# Designing a nanobody against acylphosphatase

The target is acylphosphatase from Enterobacteriaceae: MAIDTPSGVQLRIRGKVQGVGFRPFVWQLAQQLRLHGDVCNDGDGVVVRLLEEPSQFIAALYQDCPPLARIDSVEHASLIWERAPTDFAIRQSAGGAMTRK

The starting nanobody, numbered sequentially along its chain: EVKLVESGGGLVQPGGSLRLSCAASGFTFSDASMGWYRQTPGKQRDLVADITRSGKIRYGDSVKGRFTISRDNTKNTVYLQMNSLKPEDTAVYYCAALIEGYTYQFYWGQGTQVTVSS

Folding the sequences together gives this model.
Amino acid sequence: MAIDTPSGVQLRIRGKVQGVGFRPFVWQLAQQLRLHGDVCNDGDGVVVRLLEEPSQFIAALYQDCPPLARIDSVEHASLIWERAPTDFAIRQSAGGAMTRK
Amino acid sequence: EVKLVESGGGLVQPGGSLRLSCAASGFTFSDASMGWYRQTPGKQRDLVADITRSGKIRYGDSVKGRFTISRDNTKNTVYLQMNSLKPEDTAVYYCAALIEGYTYQFYWGQGTQVTVSS
């Protein structure tokens, strides 16, 4: 029997995205789009992890970007969730439970 | 070099139909998510519909059941079939592309006017 593992995406958003209300903005978009995962800052930008396919989220980022923010790039990588998230959360730093190993 | 060219807008009576087309060039169409947005003067652009590379579709609440998005990857074209049009559907309609490469890249078309009036 095959095991169904949820698959997802990690996005790294670089630009003027820290200290400008960007994480609450991401959270609001995730609620509106009914997305699951989380968002945090790290030393290299804002990291968003999603359970769902990201294209509609990314379109919304560019449409509704806060006035004081600027998106310079959105990098993507595949992400396999150890446990499928049931909500979308703001986390303090990328390194809370998963700090640098 | 990315180009998105909308067509099919115009004037239509309430209850009528229009079909918008967006011809795309300058990128690998099958690797992009495509969408339609609309804007009235003084307001932000609102999502009307989008369709992912794999064919997942989303509609704005006010157009569900009346509008249908589709894509034809052999013609590099995305369509919006608009039925049961209402005066509140009057707007400039923009094609949008989210192109997946090393990073994600997002582009807007120039827009096409749709006016629903008796």

Every complex here is a computed model, and every binding outcome is predicted rather than measured.

## Candidate 1: proline for Tyr102, glutamate for Gln105

The starting nanobody is our template, the best design so far. Its CDR3 loop receives proline in place of Tyr102, which grazes target His76, and glutamate in place of Gln105, which has no steady contact. Predicted binding is weaker. No reliable pose emerges; proline may distort the loop, or the added charge may be unfavorable.

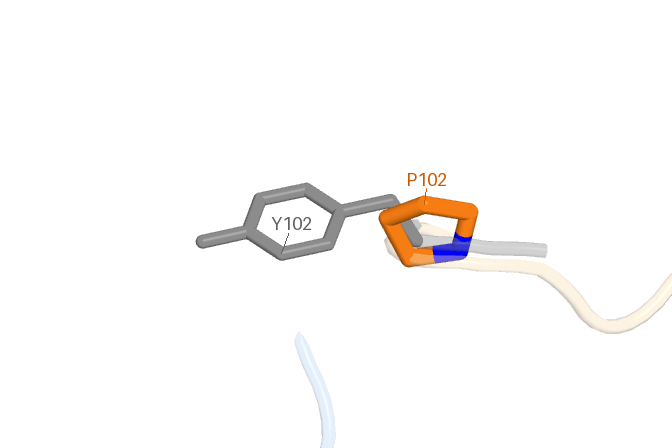
Proline (orange) in place of Tyr102 (gray), with no target residue (blue in other close-ups) near enough to draw. Each close-up shows one of several predicted models, with close polar atoms joined by dashes; a bond that most other predictions lack is treated as absent in the text.

## Candidate 2: leucine for Asp31, methionine for Phe106

Leucine goes in place of Asp31, a CDR1 residue without lasting contacts, and methionine in place of Phe106, which rests against target Ala59 and Tyr62. Predicted binding is much weaker. With no dependable pose, the contacts cannot explain why.

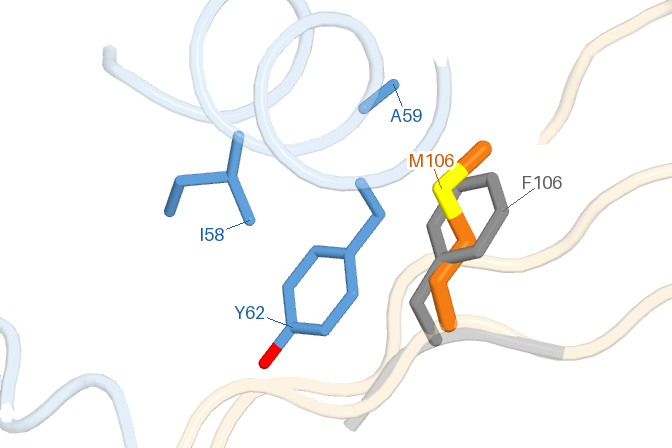
Methionine in place of Phe106, overlaid on the template's pose near target Ile58, Ala59 and Tyr62.

## Candidate 3: isoleucine for Asp50, aspartate for Glu100

Isoleucine stands in place of Asp50, which hydrogen-bonds to target Gln56 from CDR2, and aspartate in place of Glu100, which lacks a steady partner. The pair gives much weaker predicted binding. The pose is uncertain, but isoleucine's side chain cannot hydrogen-bond, which may contribute.

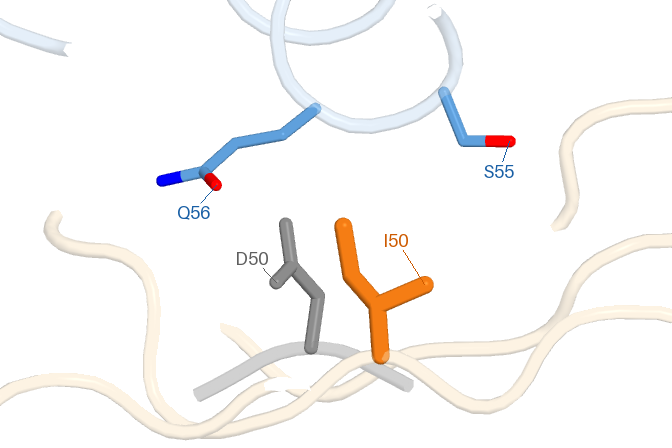
Isoleucine in place of Asp50, beside target Ser55 and Gln56.

## Candidate 4: leucine for Asp31, alanine for Ser33

Leucine in place of the noncontacting Asp31 returns, now with alanine in place of Ser33, which hydrogen-bonds to target Ser55. Predicted binding is stronger, and both replacements enter the template. Neither new residue holds a steady contact, but binder Gln44 gains a hydrogen bond to target Asp64. The benefit may be indirect, and cannot be assigned to either replacement alone.

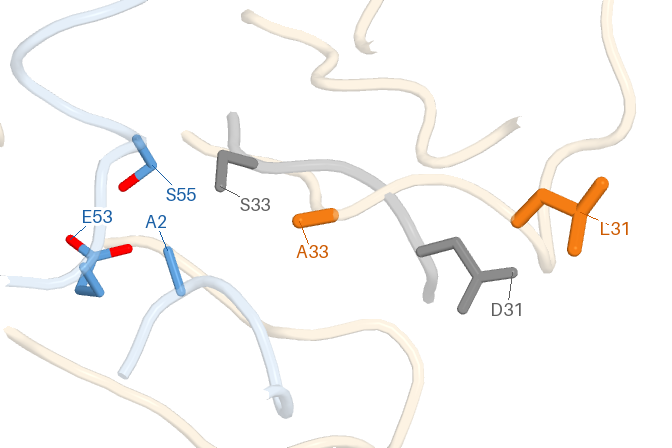
Alanine in place of Ser33 and leucine in place of Asp31, with target Ala2, Glu53 and Ser55.

## Candidate 5: tyrosine for Ser54

CDR2 receives tyrosine in place of Ser54, which has no lasting target contact. The result is stronger predicted binding, so the template takes the tyrosine.

The ring lies against target Glu53, probably reaching a surface too distant for serine. The pose shifts, and binder Asp50, Thr52 and Lys56 gain contacts with target Gln56. These apparently outweigh the contacts lost between the nanobody's framework and target Ala59, Gln63 and Asp64.

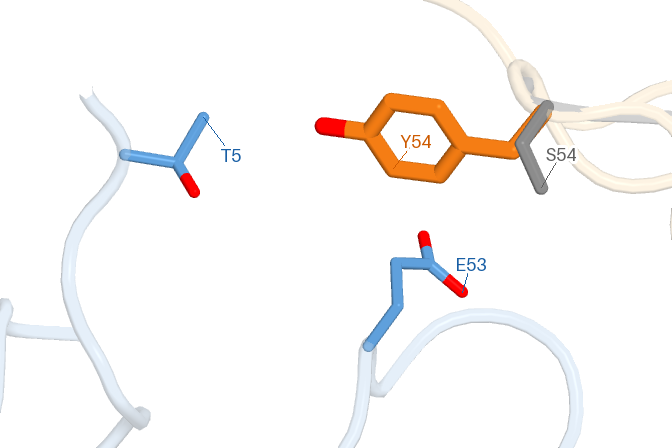
Tyrosine in place of Ser54 near target Thr5 and Glu53, with the earlier binder overlaid on the new pose.

## Candidate 6: valine for Leu98, methionine for Phe106

CDR3 takes valine in place of Leu98, which touches target Ser55 and Ile58, and methionine in place of Phe106, which touches target Ala59 and Tyr62. Predicted binding comes out stronger, making this the template.

Both positions keep their partners, and valine adds target Ala59. Binder Tyr104 gains contact with target Leu11 and a backbone hydrogen bond to target Tyr62. Shorter valine and flexible methionine may together let the loop settle against the target helix. Methionine also appears in the much weaker prediction for candidate 2, so a pair's outcome need not describe each member.

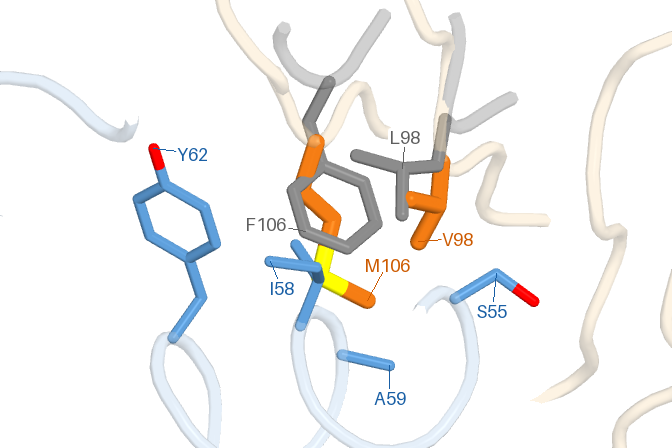
Valine in place of Leu98 and methionine in place of Phe106, with target Ser55, Ile58, Ala59 and Tyr62.

## Candidate 7: valine for Ala33, aspartate for Glu100

Valine goes in place of Ala33, which brushes target Ser55, and aspartate in place of Glu100, which now leans on target His76. Predicted binding is far weaker. No trustworthy pose results; valine may crowd the helix, or the shorter aspartate may fall short of the histidine.

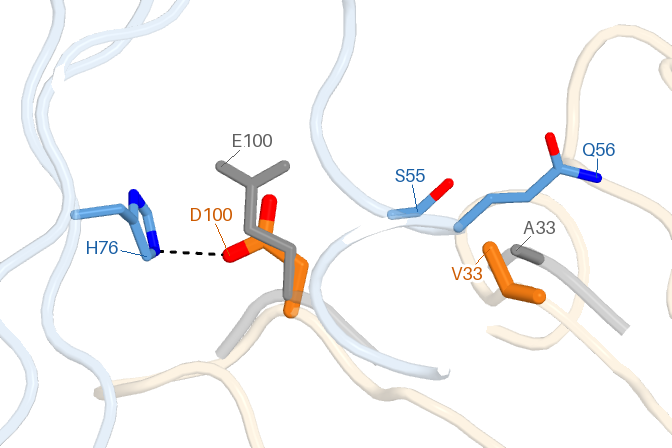
Aspartate in place of Glu100 and valine in place of Ala33, with target Ser55, Gln56 and His76.

## Candidate 8: asparagine for Arg58

This candidate has asparagine in place of Arg58, a CDR2 residue lying against target Leu33 and Gln56. Binding is predicted to be weaker. Asparagine only skims those residues, suggesting that arginine's reach matters.

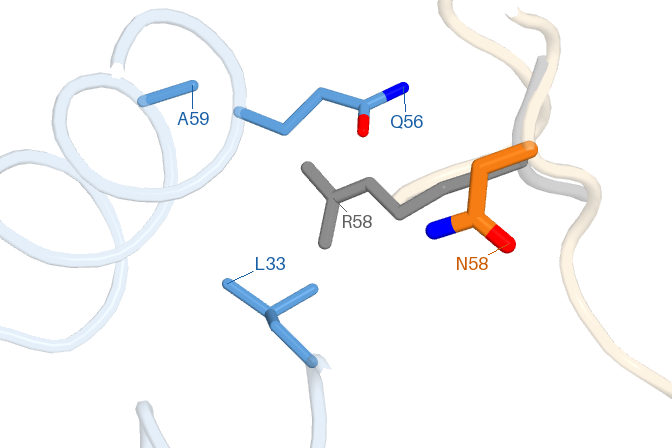
Asparagine in place of Arg58, near target Leu33, Gln56 and Ala59.

## Candidate 9: tyrosine for Thr52, serine for Ile57

Tyrosine comes in place of Thr52, which sits against target Gln56, and serine in place of Ile57, which just reaches that glutamine. Much weaker predicted binding follows, without a settled pose. The ring may be too bulky, or losing isoleucine may loosen CDR2.

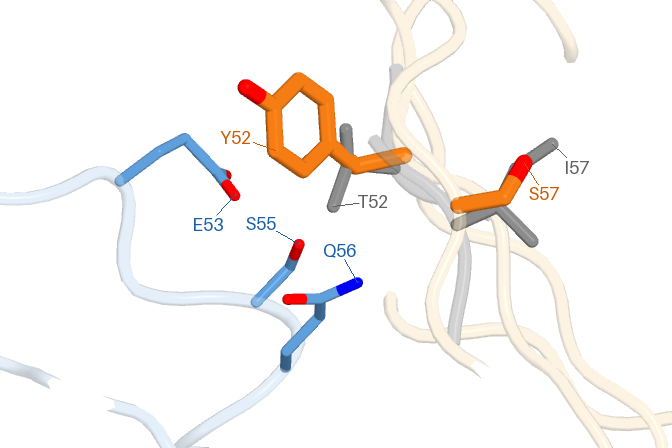
Tyrosine in place of Thr52 and serine in place of Ile57, with target Glu53, Ser55 and Gln56.

## Candidate 10: serine for Ile57, tyrosine for Glu100

Serine in place of Ile57, at the fringe of target Gln56, now accompanies tyrosine in place of Glu100, which contacts target His76. Predicted binding is again much weaker, and the pose unresolved. The serine shared with candidate 9 is a suspect, though it is never tested alone.

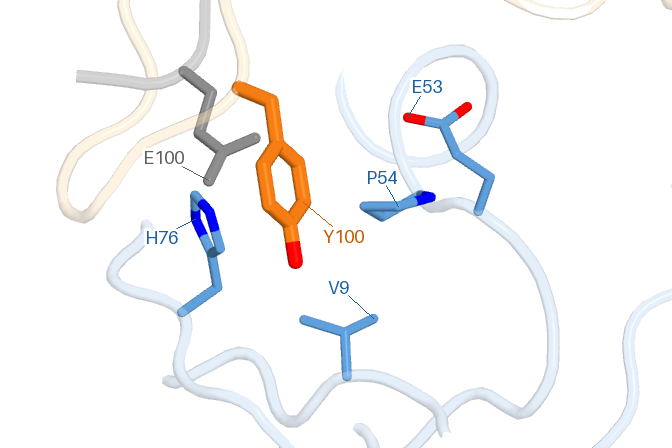
Tyrosine in place of Glu100, with target Val9, Glu53, Pro54 and His76.

## Candidate 11: proline for Tyr54, alanine for Tyr104

Proline goes in place of Tyr54, which touches target Glu53, and alanine in place of Tyr104, which nestles among target Leu11, Pro54, Ile58, Val74 and His76. Together they make predicted binding far weaker.

Alanine keeps the backbone hydrogen bonds but loses target Leu11, Pro54 and His76, probably leaving this largely hydrophobic patch underfilled. Proline still touches target Glu53, but binder Glu100 now approaches that like charge, so repulsion may add to the cost.

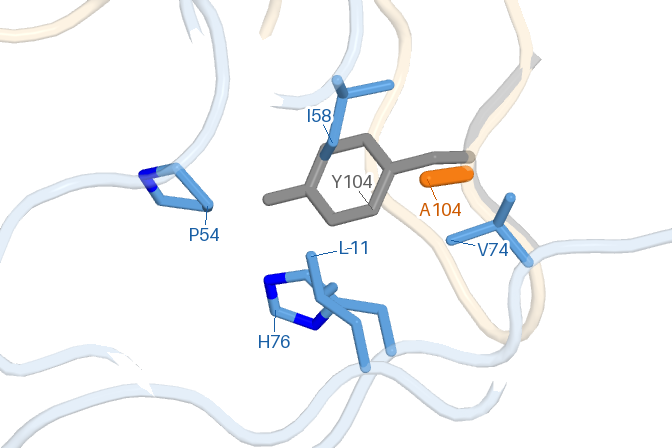
Alanine in place of Tyr104, among target Leu11, Pro54, Ile58, Val74 and His76.

## Candidate 12: tyrosine for Val98

Here tyrosine stands in place of Val98, which contacts target Ser55, Ile58 and Ala59. Predicted binding becomes much weaker. No reliable pose is found, plausibly because a space that accepts leucine or valine cannot hold a large ring.

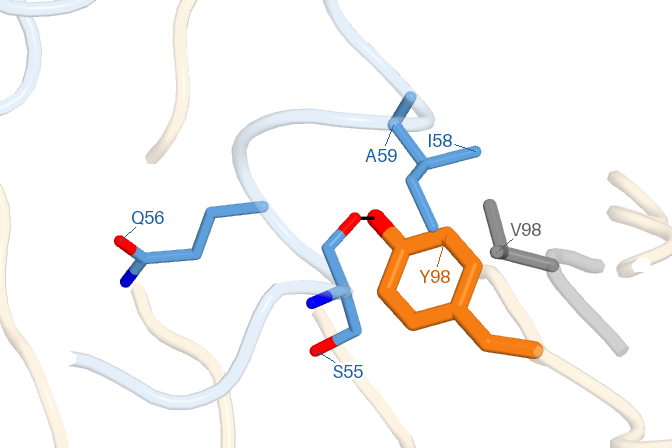
Tyrosine in place of Val98, beside target Ser55, Gln56, Ile58 and Ala59.

## Candidate 13: phenylalanine for Tyr104, leucine for Met106

The replacements are phenylalanine in place of Tyr104, in the patch around target Ile58 and Val74, and leucine in place of Met106, against target Ala59 and Tyr62. The prediction is weaker binding. Phenylalanine preserves tyrosine's contacts, whereas leucine loses target Ala59. Branched leucine may fit less well, although the missing hydroxyl could also matter.

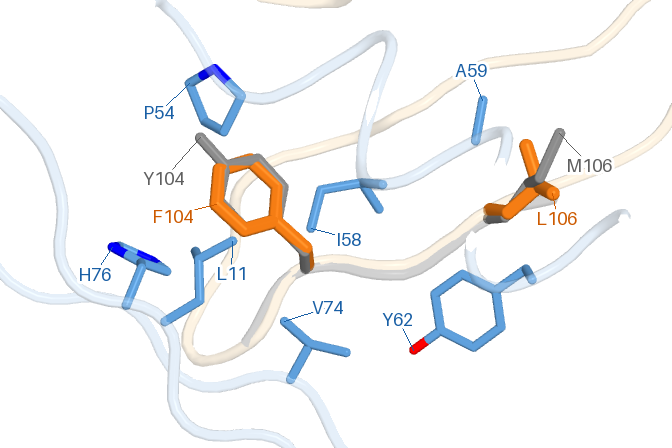
Phenylalanine in place of Tyr104 and leucine in place of Met106, with target residues including Ile58, Ala59, Tyr62 and Val74.

## Candidate 14: tyrosine for Thr103

CDR3 receives tyrosine in place of Thr103, which lies along a target strand at Val74 and Glu75. Predicted binding is weaker. Tyrosine keeps both partners and adds target Ser73, so contacts do not explain the loss. Perhaps threonine better supports an extended backbone.

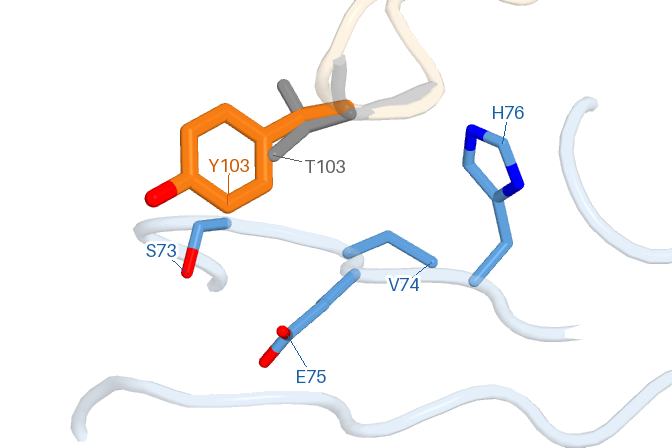
Tyrosine in place of Thr103, along target Ser73, Val74, Glu75 and His76.

## Candidate 15: tyrosine for Arg58

Tyrosine goes in place of Arg58, the partner of target Leu33 and Gln56. This yields much weaker predicted binding. The pose shifts, tyrosine meets target Lys16 instead, and binder Lys56 loses its backbone hydrogen bond to target Gln56. A rigid ring seems a poor substitute for arginine's flexible, charged chain.

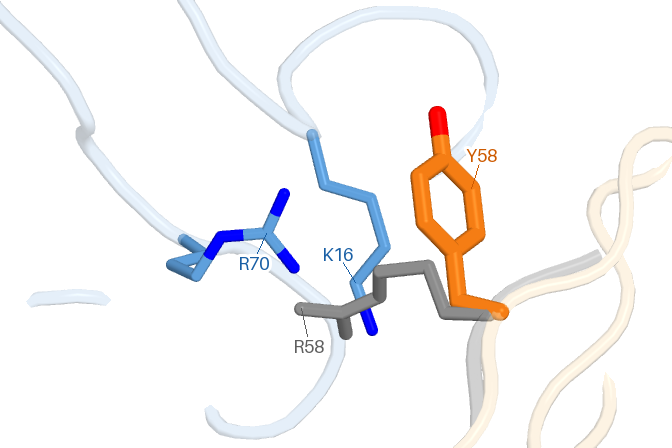
Tyrosine in place of Arg58 near target Lys16 and Arg70, with the template overlaid on the new pose.

## Candidate 16: threonine for Ala33, glutamine for Arg58

Threonine comes in place of Ala33, which lightly touches target Ser55, and glutamine in place of Arg58, which spans target Leu33 and Gln56. Predicted binding ends up far weaker. Threonine gains a hydrogen bond to target Ser55, while glutamine keeps only target Gln56. Losing arginine's reach or charge, possibly with crowding from threonine, appears to outweigh the new bond.

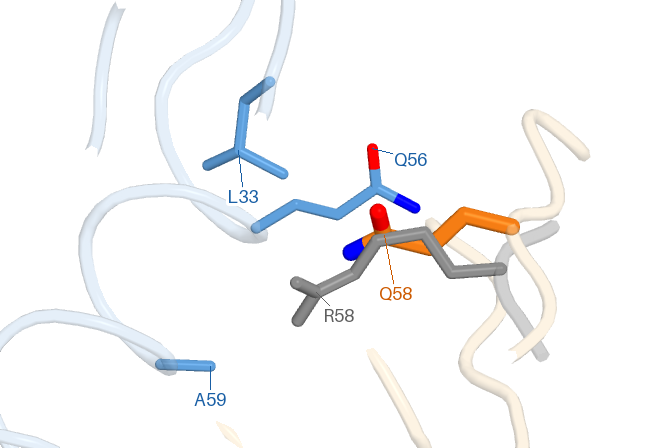
Glutamine in place of Arg58, near target Leu33, Gln56 and Ala59.

## What this target wants from a binder

The best design is candidate 6, carrying Leu31, Ala33, Tyr54, Val98 and Met106, with predicted binding much stronger than the starting nanobody's.

Its sequence: EVKLVESGGGLVQPGGSLRLSCAASGFTFSLAAMGWYRQTPGKQRDLVADITRYGKIRYGDSVKGRFTISRDNTKNTVYLQMNSLKPEDTAVYYCAAVIEGYTYQMYWGQGTQVTVSS

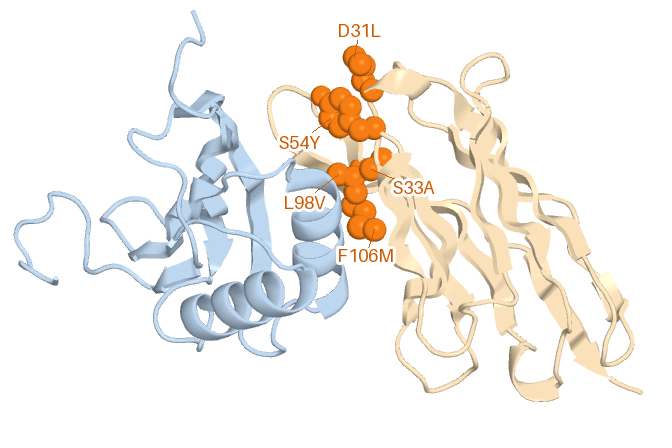
The final complex, with the target pale blue, the binder pale orange and side chains changed from the start as orange spheres.

In CDR3, the predictions favor an aromatic ring at binder position 104, filling the patch between the target's helix and strands, with backbone hydrogen bonds to target Tyr62 and Val74. They favor compact Val98 paired with flexible Met106 against the helix, and threonine over tyrosine at 103.

In CDR2, they favor surrounding target Gln56, with hydrogen bonds from binder Asp50 and Lys56, packing from Thr52, and a long Arg58 that also reaches target Leu33. Binder Tyr54 extends the interface to target Glu53, while framework residues Tyr37, Gln44 and Arg45 meet target Gln63.

The predictions argue against tyrosine at binder position 98 and against replacing Arg58. More tentatively, because the evidence comes from paired replacements, they favor keeping position 33 small and leaving Asp50, Thr52, Ile57 and Glu100 alone. An extra contact or hydrogen bond does not by itself ensure stronger predicted binding.